The binder covered a largely hydrophobic patch of strands and adjoining loops on a toluene monooxygenase protein from Actinomycetota. Every structure and binding outcome described here was computed, not measured.

Target sequence: MALMPVQGQVLGDFVINLVPIDSEDSMDVVAEKIAYHSVNRRVAKQDKPLRVRHHGHVLPRDATAESAGVGALDYLEAFYSDGAP

Starting binder, a 126-residue nanobody: QVQLVESGGGLVQAGGSLRLSCAASGLTSSNVLMAWFRRAPGKEREFVAAIITGDGSTYYADSVKGRFTISRDHAKNTVSLQMNSLRPEDTAVYYCAAIEIDDDGRIPSNRRYFYWGQGTRVTVSA

Predicted starting complex, target first:
């Protein structure tokens, strides 16, 4: 278990936040931490699940930052997913 | 132009200490995330420690927690890494990196890339 900072941005926001996460956080938890700084401020909350994109790829919701290979200070984009196929 | 200059590397015996310094010039923001990364021979670069100069927040990799301390010099954008209880596996080239942040700890999307120093070599002998 290790705290590490990431560069988190919600899709639709124009700024990036330095967001501390735990290496064992799931992508769902990471997404919520990123969203905390943007949603209901610059980005409207939506009734959809948030997903995390890393290096252009959407990560599984239950993957941890460590298992997904997320490094400290990496850029992560959180976005509302339609859940469509 | 932004420059990051590392100093303080060298050869030290296991159990010993070294203090690395990183001096930054040319930055336009007073609030900066300053970080140390390292690259051991044959390995990928890995995070070591970071400090946010505005509020003094610090972060450490698990492998160095309790042994290394990152600190800032309040007079300028200069940070130090005090490395104690050194082990042979700490042998690496240590790189200073910086990213400018605003007063609220945010990064404009067009400035999300690190500035990097040239590195300073640390060798820890058994």
């Amino acid at each position: 278990m290790a705290l590490m900072p990431v560069q988190g941005q919600v899709l639709g926001d124009f700024v990036i936040n330095l967001v501390p996460i735990d290496s064992e956080d799931s992508m769902d938890v990471v997404a919520e931490k990123i969203a905390y700084h943007s949603v209901n401020r610059r980005v409207a909350k939506q009734d959809k699940p948030l997903r995390v994109r890393h290096h252009g790829h959407v990560l599984p919701r239950d993957a941890t930052a460590e298992s997904a290979g997320v490094g400290a200070l990496d850029y992560l984009e959180a976005f509302y997913s339609d859940g469509a196929p | 132009q932004v420059q990051l200059v590392e100093s303080g590397g060298g050869l030290v015996q296991a159990g010993g200490s070294l203090r690395l310094s990183c001096a930054a010039s040319g930055l336009t923001s007073s609030n900066v995330l300053m970080a140390w990364f390292r690259r051991a021979p044959g390995k990928e670069r890995e995070f070591v420690a970071a400090i946010i100069t505005g509020d003094g927040s610090t972060y450490y990799a698990d492998s160095v927690k309790g042994r290394f301390t990152i600190s800032r010099d309040h007079a300028k954008n200069t940070v130090s890494l005090q490395m104690n209880s050194l082990r042979p596996e700490d042998t690496a080239v240590y790189y200073c990196a910086a990213i400018e942040i605003d007063d609220d700890g945010r990064i404009p999307s067009n400035r999300r890339y690190f500035y990097w120093g040239q590195g300073t070599r640390v060798t820890v002998s058994a």

Residues were numbered sequentially along each chain, not by an antibody scheme. At the start, binder Ile107 in CDR3 lay against target Gln7, Ile16 and Leu18, with a hydrogen bond joining its backbone to that of Ile16. Binder Leu33, Phe37 and Phe114 gathered around target Leu73. Each step edited the best design so far, called the template.

Step 1 introduced p.Tyr59His + p.Arg106Trp. Binder Tyr59 in CDR2 had touched target Pro5, while Arg106 in CDR3 had rested on target Val15, near the like charges of Arg41 and Arg42. The model suggested that the pair left affinity lower than before. The variant could not be placed reliably, so any relief of charge repulsion was apparently outweighed.

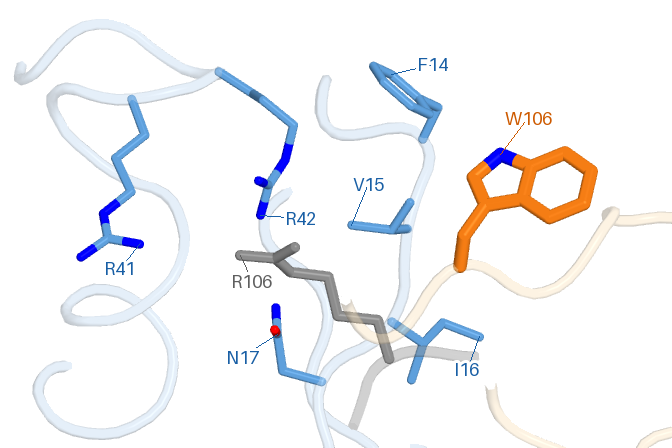
The p.Arg106Trp edit is overlaid on the template pose, with the old side chain gray, the new one orange and target residues, including Val15, Arg41 and Arg42, blue. The close-ups each come from a single predicted structure, whose polar contacts are dashed; only those that persist from model to model count as bonds in the text.

Step 2 combined p.Tyr59Ile + p.Arg106Asp + p.Arg112Asn, changing the same two positions and CDR3 Arg112, which had contacted target Ile16 and Tyr75. Relative to the template, the edits seemed to disfavor complex formation in the prediction. No dependable arrangement emerged. Aspartate could in principle complement the target's arginines, but its effect was inseparable from the loss of two large side chains.

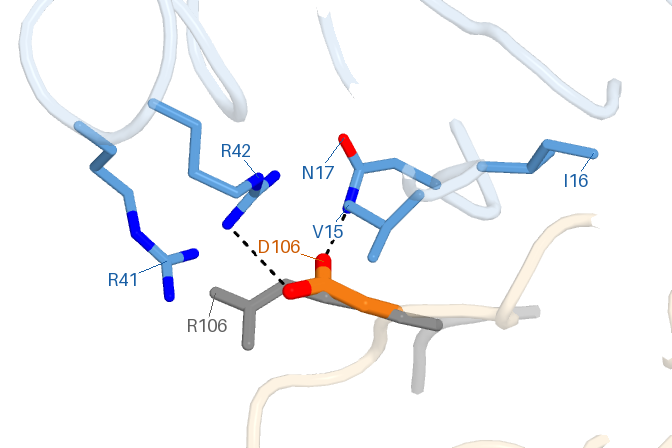
The p.Arg106Asp edit is shown with target Val15, Arg41 and Arg42.

Step 3 made p.Leu33His + p.Ser109Arg + p.Arg112Tyr. Binder Leu33 in CDR1 had touched target Leu18 and Leu73, Ser109 in CDR3 had hydrogen-bonded to target Gln9, and Arg112 had met target Ile16 and Tyr75. With these edits, predicted binding weakened. The new contacts were uncertain, although a polar histidine may have been a poor partner for two leucines.

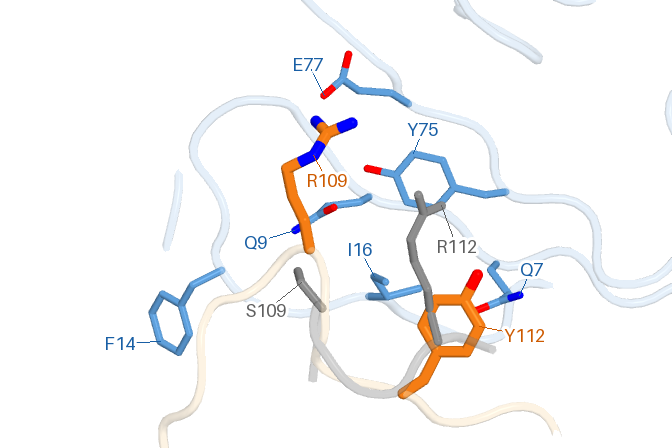
The p.Ser109Arg + p.Arg112Tyr edits are overlaid on the template pose near target Gln9, Ile16 and Tyr75.

Step 4 tested p.Tyr59Asn + p.Arg106Pro + p.Ser109Phe, at positions that had contacted target Pro5, Val15 and Gln9, respectively. The binder bearing them was predicted to engage the target less tightly than the template did. Its placement was unresolved. Proline may have constrained CDR3 unfavorably, and asparagine offered less surface than tyrosine to target Pro5.

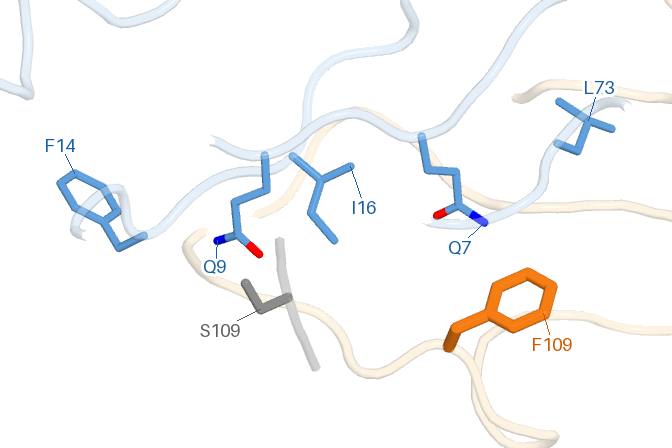
The p.Ser109Phe edit is overlaid on the template pose near target Gln9, Phe14 and Ile16.

Step 5 applied p.Leu33Thr + p.Phe114Arg. Binder Leu33 and CDR3 Phe114 had both leaned on target Leu73, the former also reaching target Leu18. The variant was expected to bind less avidly than the template. No trustworthy pose resulted, plausibly because polar and charged groups had replaced the hydrophobic cover of a leucine. The starting design remained the template.

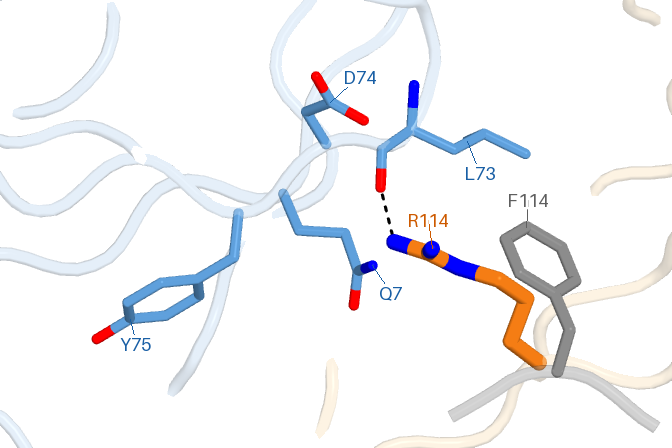
The p.Phe114Arg edit is shown with target Leu73, Asp74 and Tyr75.

Step 6 introduced p.Gly105Tyr + p.Phe114Leu in CDR3. Binder Gly105 had only grazed target Ile16, Asn17 and Leu18, and Phe114 had contacted target Leu73. Compared with the template, the pair produced much tighter predicted binding and was carried forward. Binder Tyr105 formed a backbone-to-backbone hydrogen bond with target Leu18, and Leu114 kept the contact with target Leu73. Binder Leu33 also reached target Pro5, while Ser109 lost its bond to target Gln9. Replacing a flexible glycine may have steadied the loop along the target strand, though neither edit was tested alone.

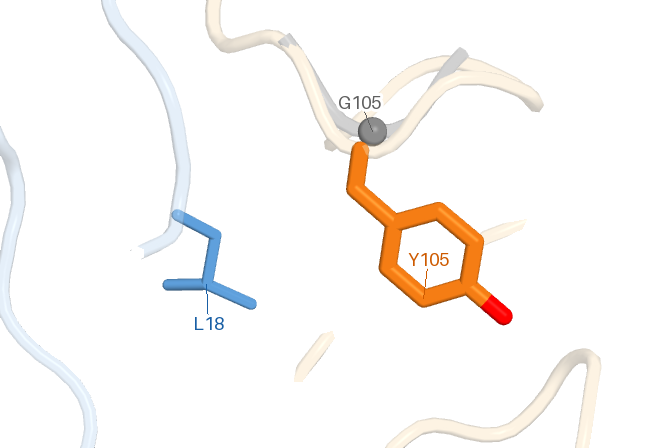
The p.Gly105Tyr edit is shown with target Leu18.

Step 7 made p.Ile107Pro + p.Ser109Tyr. Binder Ile107 had contacted target Gln7, Ile16 and Leu18 and bonded to the backbone of Ile16, a residue that binder Ser109 merely brushed. The model suggested that affinity fell far below its previous level. Pro107 retained only its packing against target Ile16, and Tyr109 found no stable partner. Binder Arg112 lost its hold on target Gln7 and Ile16, and new contacts elsewhere did not compensate. Proline lacks an amide hydrogen, which could explain the missing backbone bond at 107.

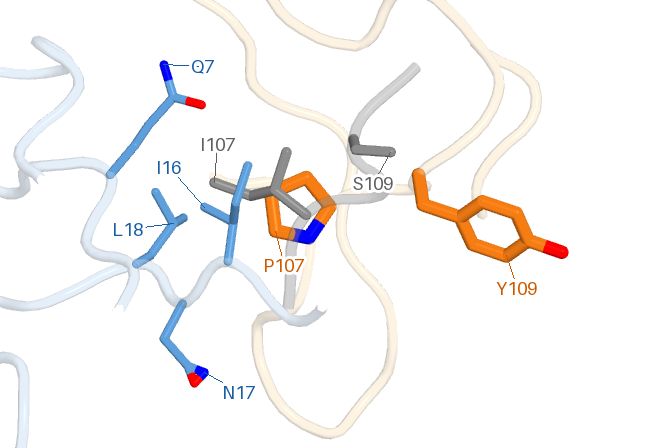
The p.Ile107Pro + p.Ser109Tyr edits are shown with target Gln7, Ile16, Asn17 and Leu18.

Step 8 combined p.Ile52Thr + p.Tyr59Val + p.Tyr105Phe. In the template's CDR2, Ile52 had touched target Leu18 and Tyr59 had spanned target Leu3, Met4 and Pro5; Tyr105 had supplied the backbone bond to target Leu18. In the prediction, the edits seemed to disfavor complex formation strongly. Phe105 preserved that bond, but Thr52 made no lasting contact and Val59 scarcely reached its neighbors. Lost CDR2 packing was therefore the likelier cause.

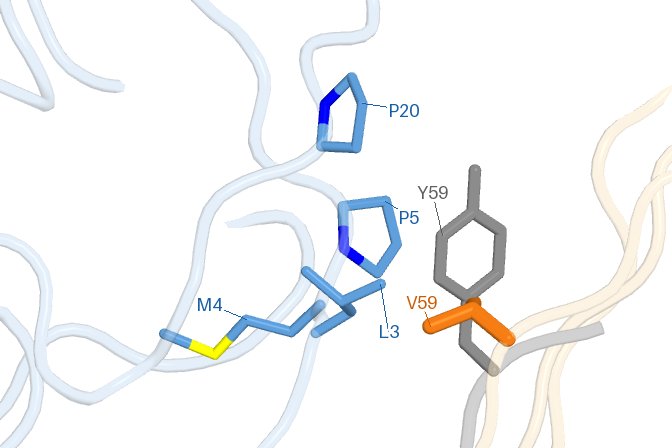
The p.Tyr59Val edit is shown with target Leu3, Met4, Pro5 and Pro20.

Step 9 tested p.Ala35Trp + p.Tyr105Gly + p.Arg112Val. Binder Ala35 in CDR1 had skimmed target Leu73, and Tyr105 had bonded to target Leu18. Binder Arg112 had lain against target Ile16 and Tyr75, its backbone hydrogen-bonding to target Gln7. With these edits, modelled binding weakened sharply. The binder adopted a different pose, in which Trp35 met target Leu18, the Gly105 backbone bonded to target Lys33 and Val112 had no consistent partner. Added bulk and lost CDR3 support may together have displaced it.

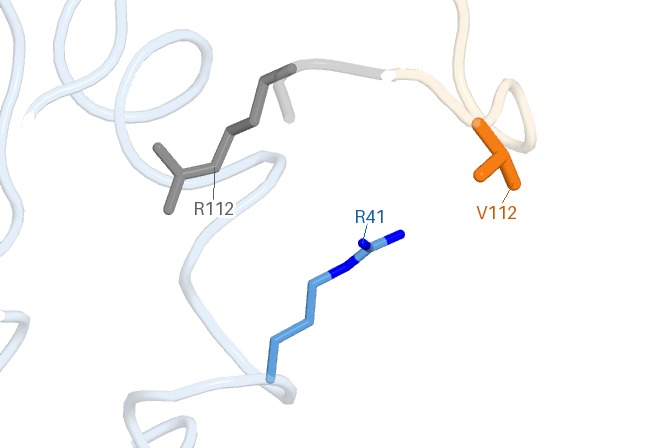
The p.Arg112Val edit is shown with target Arg41, with the template superimposed on the new pose.

Step 10 applied p.Ile99Leu + p.Arg111Lys in CDR3. Binder Ile99 had made marginal contact with target Gln7, and Arg111 had no regular partner. The edited binder was predicted to engage the target more tightly than the template did, and replaced it. Leu99 now rested against target Gln7, while Lys111 remained unengaged. Leucine branches farther from the backbone and may have fitted better, although the two edits were not separated.

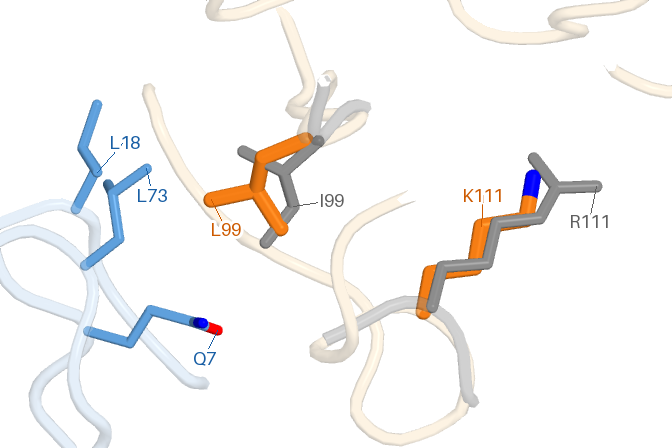
The p.Ile99Leu + p.Arg111Lys edits are shown with target Gln7, Leu18 and Leu73.

Step 11 introduced p.Tyr105Val + p.Ile107Tyr + p.Arg112Ser. The outgoing residues had made backbone hydrogen bonds to target Leu18, Ile16 and Gln7, respectively, and the latter two also contributed packing. The variant was expected to bind far less avidly than the template. It had no well-defined pose, suggesting that these backbone bonds depended on suitable side chains to position the loop.

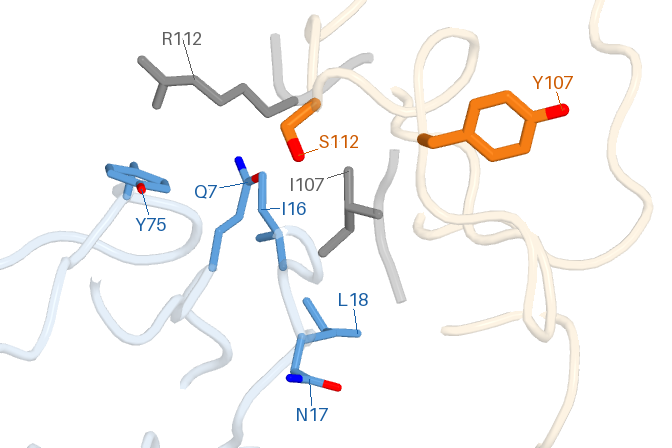
The p.Ile107Tyr + p.Arg112Ser edits are overlaid on the template pose near target Gln7, Ile16, Leu18 and Tyr75.

Step 12 made p.Ile107Trp + p.Arg112Met. Both original residues had contacted target Gln7 and Ile16, with Ile107 extending to target Asn17 and Leu18 and Arg112 to target Tyr75. Compared with the template, the pair produced much looser computed binding. The binder shifted, bringing Trp107 onto target Glu32, leaving Met112 just within reach of target Pro20 and His37, and separating Arg106 from target Val15. The indole may have been too large for the isoleucine site.

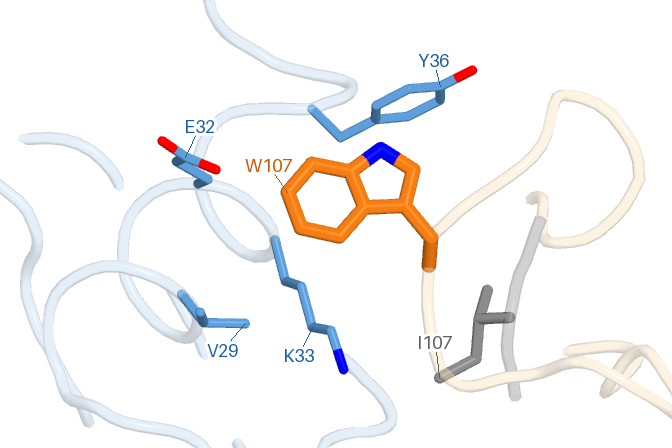
The p.Ile107Trp edit is shown with target Val29, Glu32, Lys33 and Tyr36, with the template superimposed on the new pose.

Step 13 combined p.Leu33Phe + p.Tyr59Arg + p.Arg112Tyr. Binder Leu33 had bridged target Pro5, Leu18 and Leu73, Tyr59 had covered target Leu3 through Pro5, and Arg112 had held target Gln7, Ile16 and Tyr75. The model suggested that the edits left affinity much lower than before. Contacts could not be assigned reliably. Crowding at 33, charge against a nonpolar strand at 59 and loss of arginine at 112 were all possible causes.

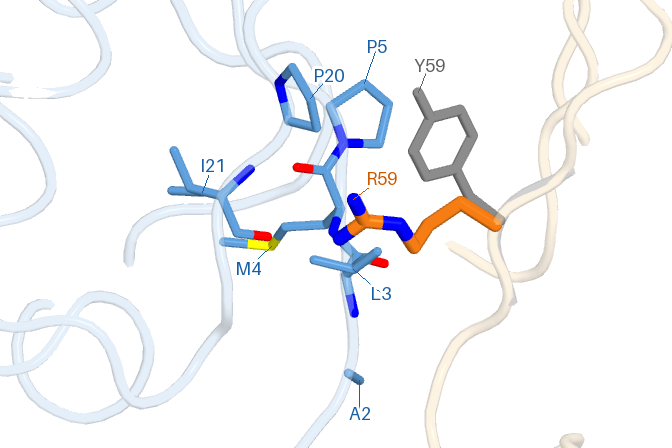
The p.Tyr59Arg edit is overlaid on the template pose near target Leu3, Met4 and Pro5.

Step 14 tested p.Ala35Tyr + p.Tyr105Thr + p.Arg112Gln. Binder Ala35 had lightly touched target Leu73, while Tyr105 and Arg112 had bonded to target Leu18 and Gln7, respectively. Relative to the template, the set seemed to disfavor the modelled complex heavily. No credible placement emerged. As in step 9, a large ring at 35 accompanied two CDR3 replacements, so the cause remained ambiguous.

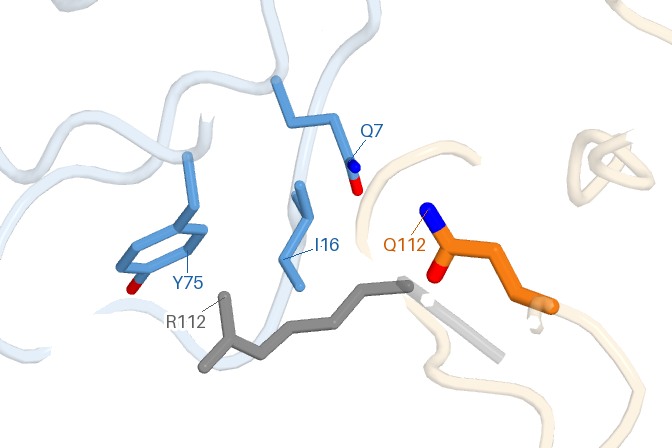
The p.Arg112Gln edit is overlaid on the template pose near target Gln7, Ile16 and Tyr75.

Step 15 applied p.Leu33Phe + p.Ile107Asn to two aliphatic residues whose contacts had overlapped at target Leu18. With these edits, predicted binding weakened greatly. The binder's position was again uncertain. Asparagine probably matched target Ile16 and Leu18 poorly, and phenylalanine may have overfilled the space at 33.

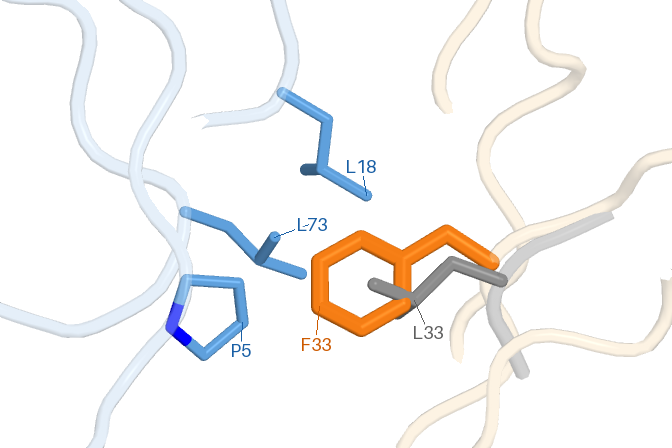
The p.Leu33Phe edit is overlaid on the template pose near target Pro5, Leu18 and Leu73.

Step 16 introduced p.Ile52Val + p.Leu99Tyr + p.Arg112Tyr. Binder Ile52 had touched target Leu18, Leu99 had met target Gln7, and Arg112 had engaged target Gln7, Ile16 and Tyr75. The variant was expected to bind much less avidly than the template. Its interface could not be defined, but two new aromatic rings near target Gln7 may have crowded CDR3.

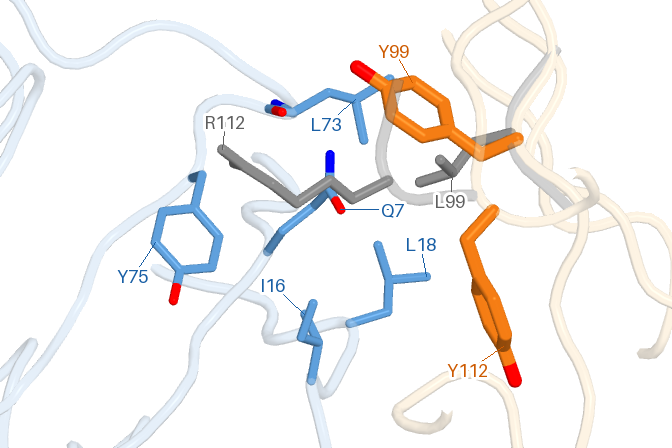
The p.Leu99Tyr + p.Arg112Tyr edits are overlaid on the template pose near target Gln7, Ile16 and Tyr75.

Step 17 made p.Asn31Asp + p.Ser57Ile + p.Ser109Pro. Binder Asn31 in CDR1 and Ser57 in CDR2 had lacked persistent target contacts, and Ser109 had brushed target Ile16. Compared with the template, the edits produced tighter predicted binding and were retained. Asp31 and Ile57 remained unengaged, and Pro109 only grazed target Phe14. The contacts did not explain the gain, although proline might have stiffened CDR3 in a useful shape.

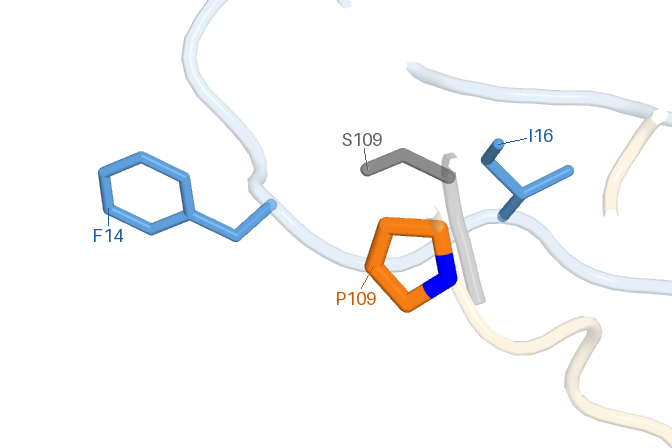
The p.Ser109Pro edit is shown with target Phe14 and Ile16.

The best design overall came from step 17 and carried p.Asn31Asp + p.Ser57Ile + p.Ile99Leu + p.Gly105Tyr + p.Ser109Pro + p.Arg111Lys + p.Phe114Leu. Its interface was modelled with confidence, and its predicted binding far exceeded that of the starting nanobody.

Final sequence: QVQLVESGGGLVQAGGSLRLSCAASGLTSSDVLMAWFRRAPGKEREFVAAIITGDGITYYADSVKGRFTISRDHAKNTVSLQMNSLRPEDTAVYYCAALEIDDDYRIPPNKRYLYWGQGTRVTVSA

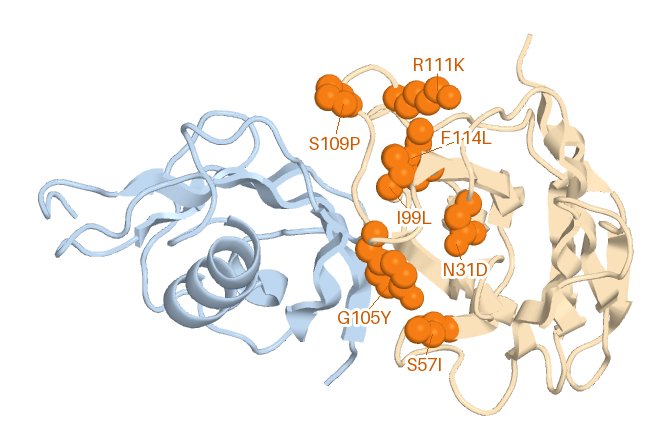
The whole final complex is shown with the target pale blue, the binder pale orange and side chains that differ from the start as orange spheres.

Overall, the predictions favored a CDR3 laid along target Ile16 through Leu18 and secured by backbone hydrogen bonds from binder Tyr105 and Ile107. Binder Leu99 adjoined target Gln7, and the long side chain of Arg112 covered target Ile16 and Tyr75. Around this core, they favored medium-sized aliphatic residues at binder 33, 52 and 114 against the target's Leu18 and Leu73 patch, and tyrosine at 59 across target Leu3 through Pro5. The unedited framework residues Phe37, Phe47 and Asp62 met target Leu73, Ala72 and the Met1 backbone, respectively. Binder Arg106 stayed on target Val15 despite the nearby positive charge.

Predicted gains came from sets that changed lightly engaged or noncontacting positions and preserved hydrophobic packing. The predictions disfavored every set that replaced binder Leu33, Ile52, Tyr59, Arg106, Ile107 or Arg112, though always in combination with other edits. Within that limit, they favored avoiding aromatic bulk at binder 33, 35, 99 and 107, polar replacements facing the target's leucines, and proline where the backbone supplied a hydrogen bond.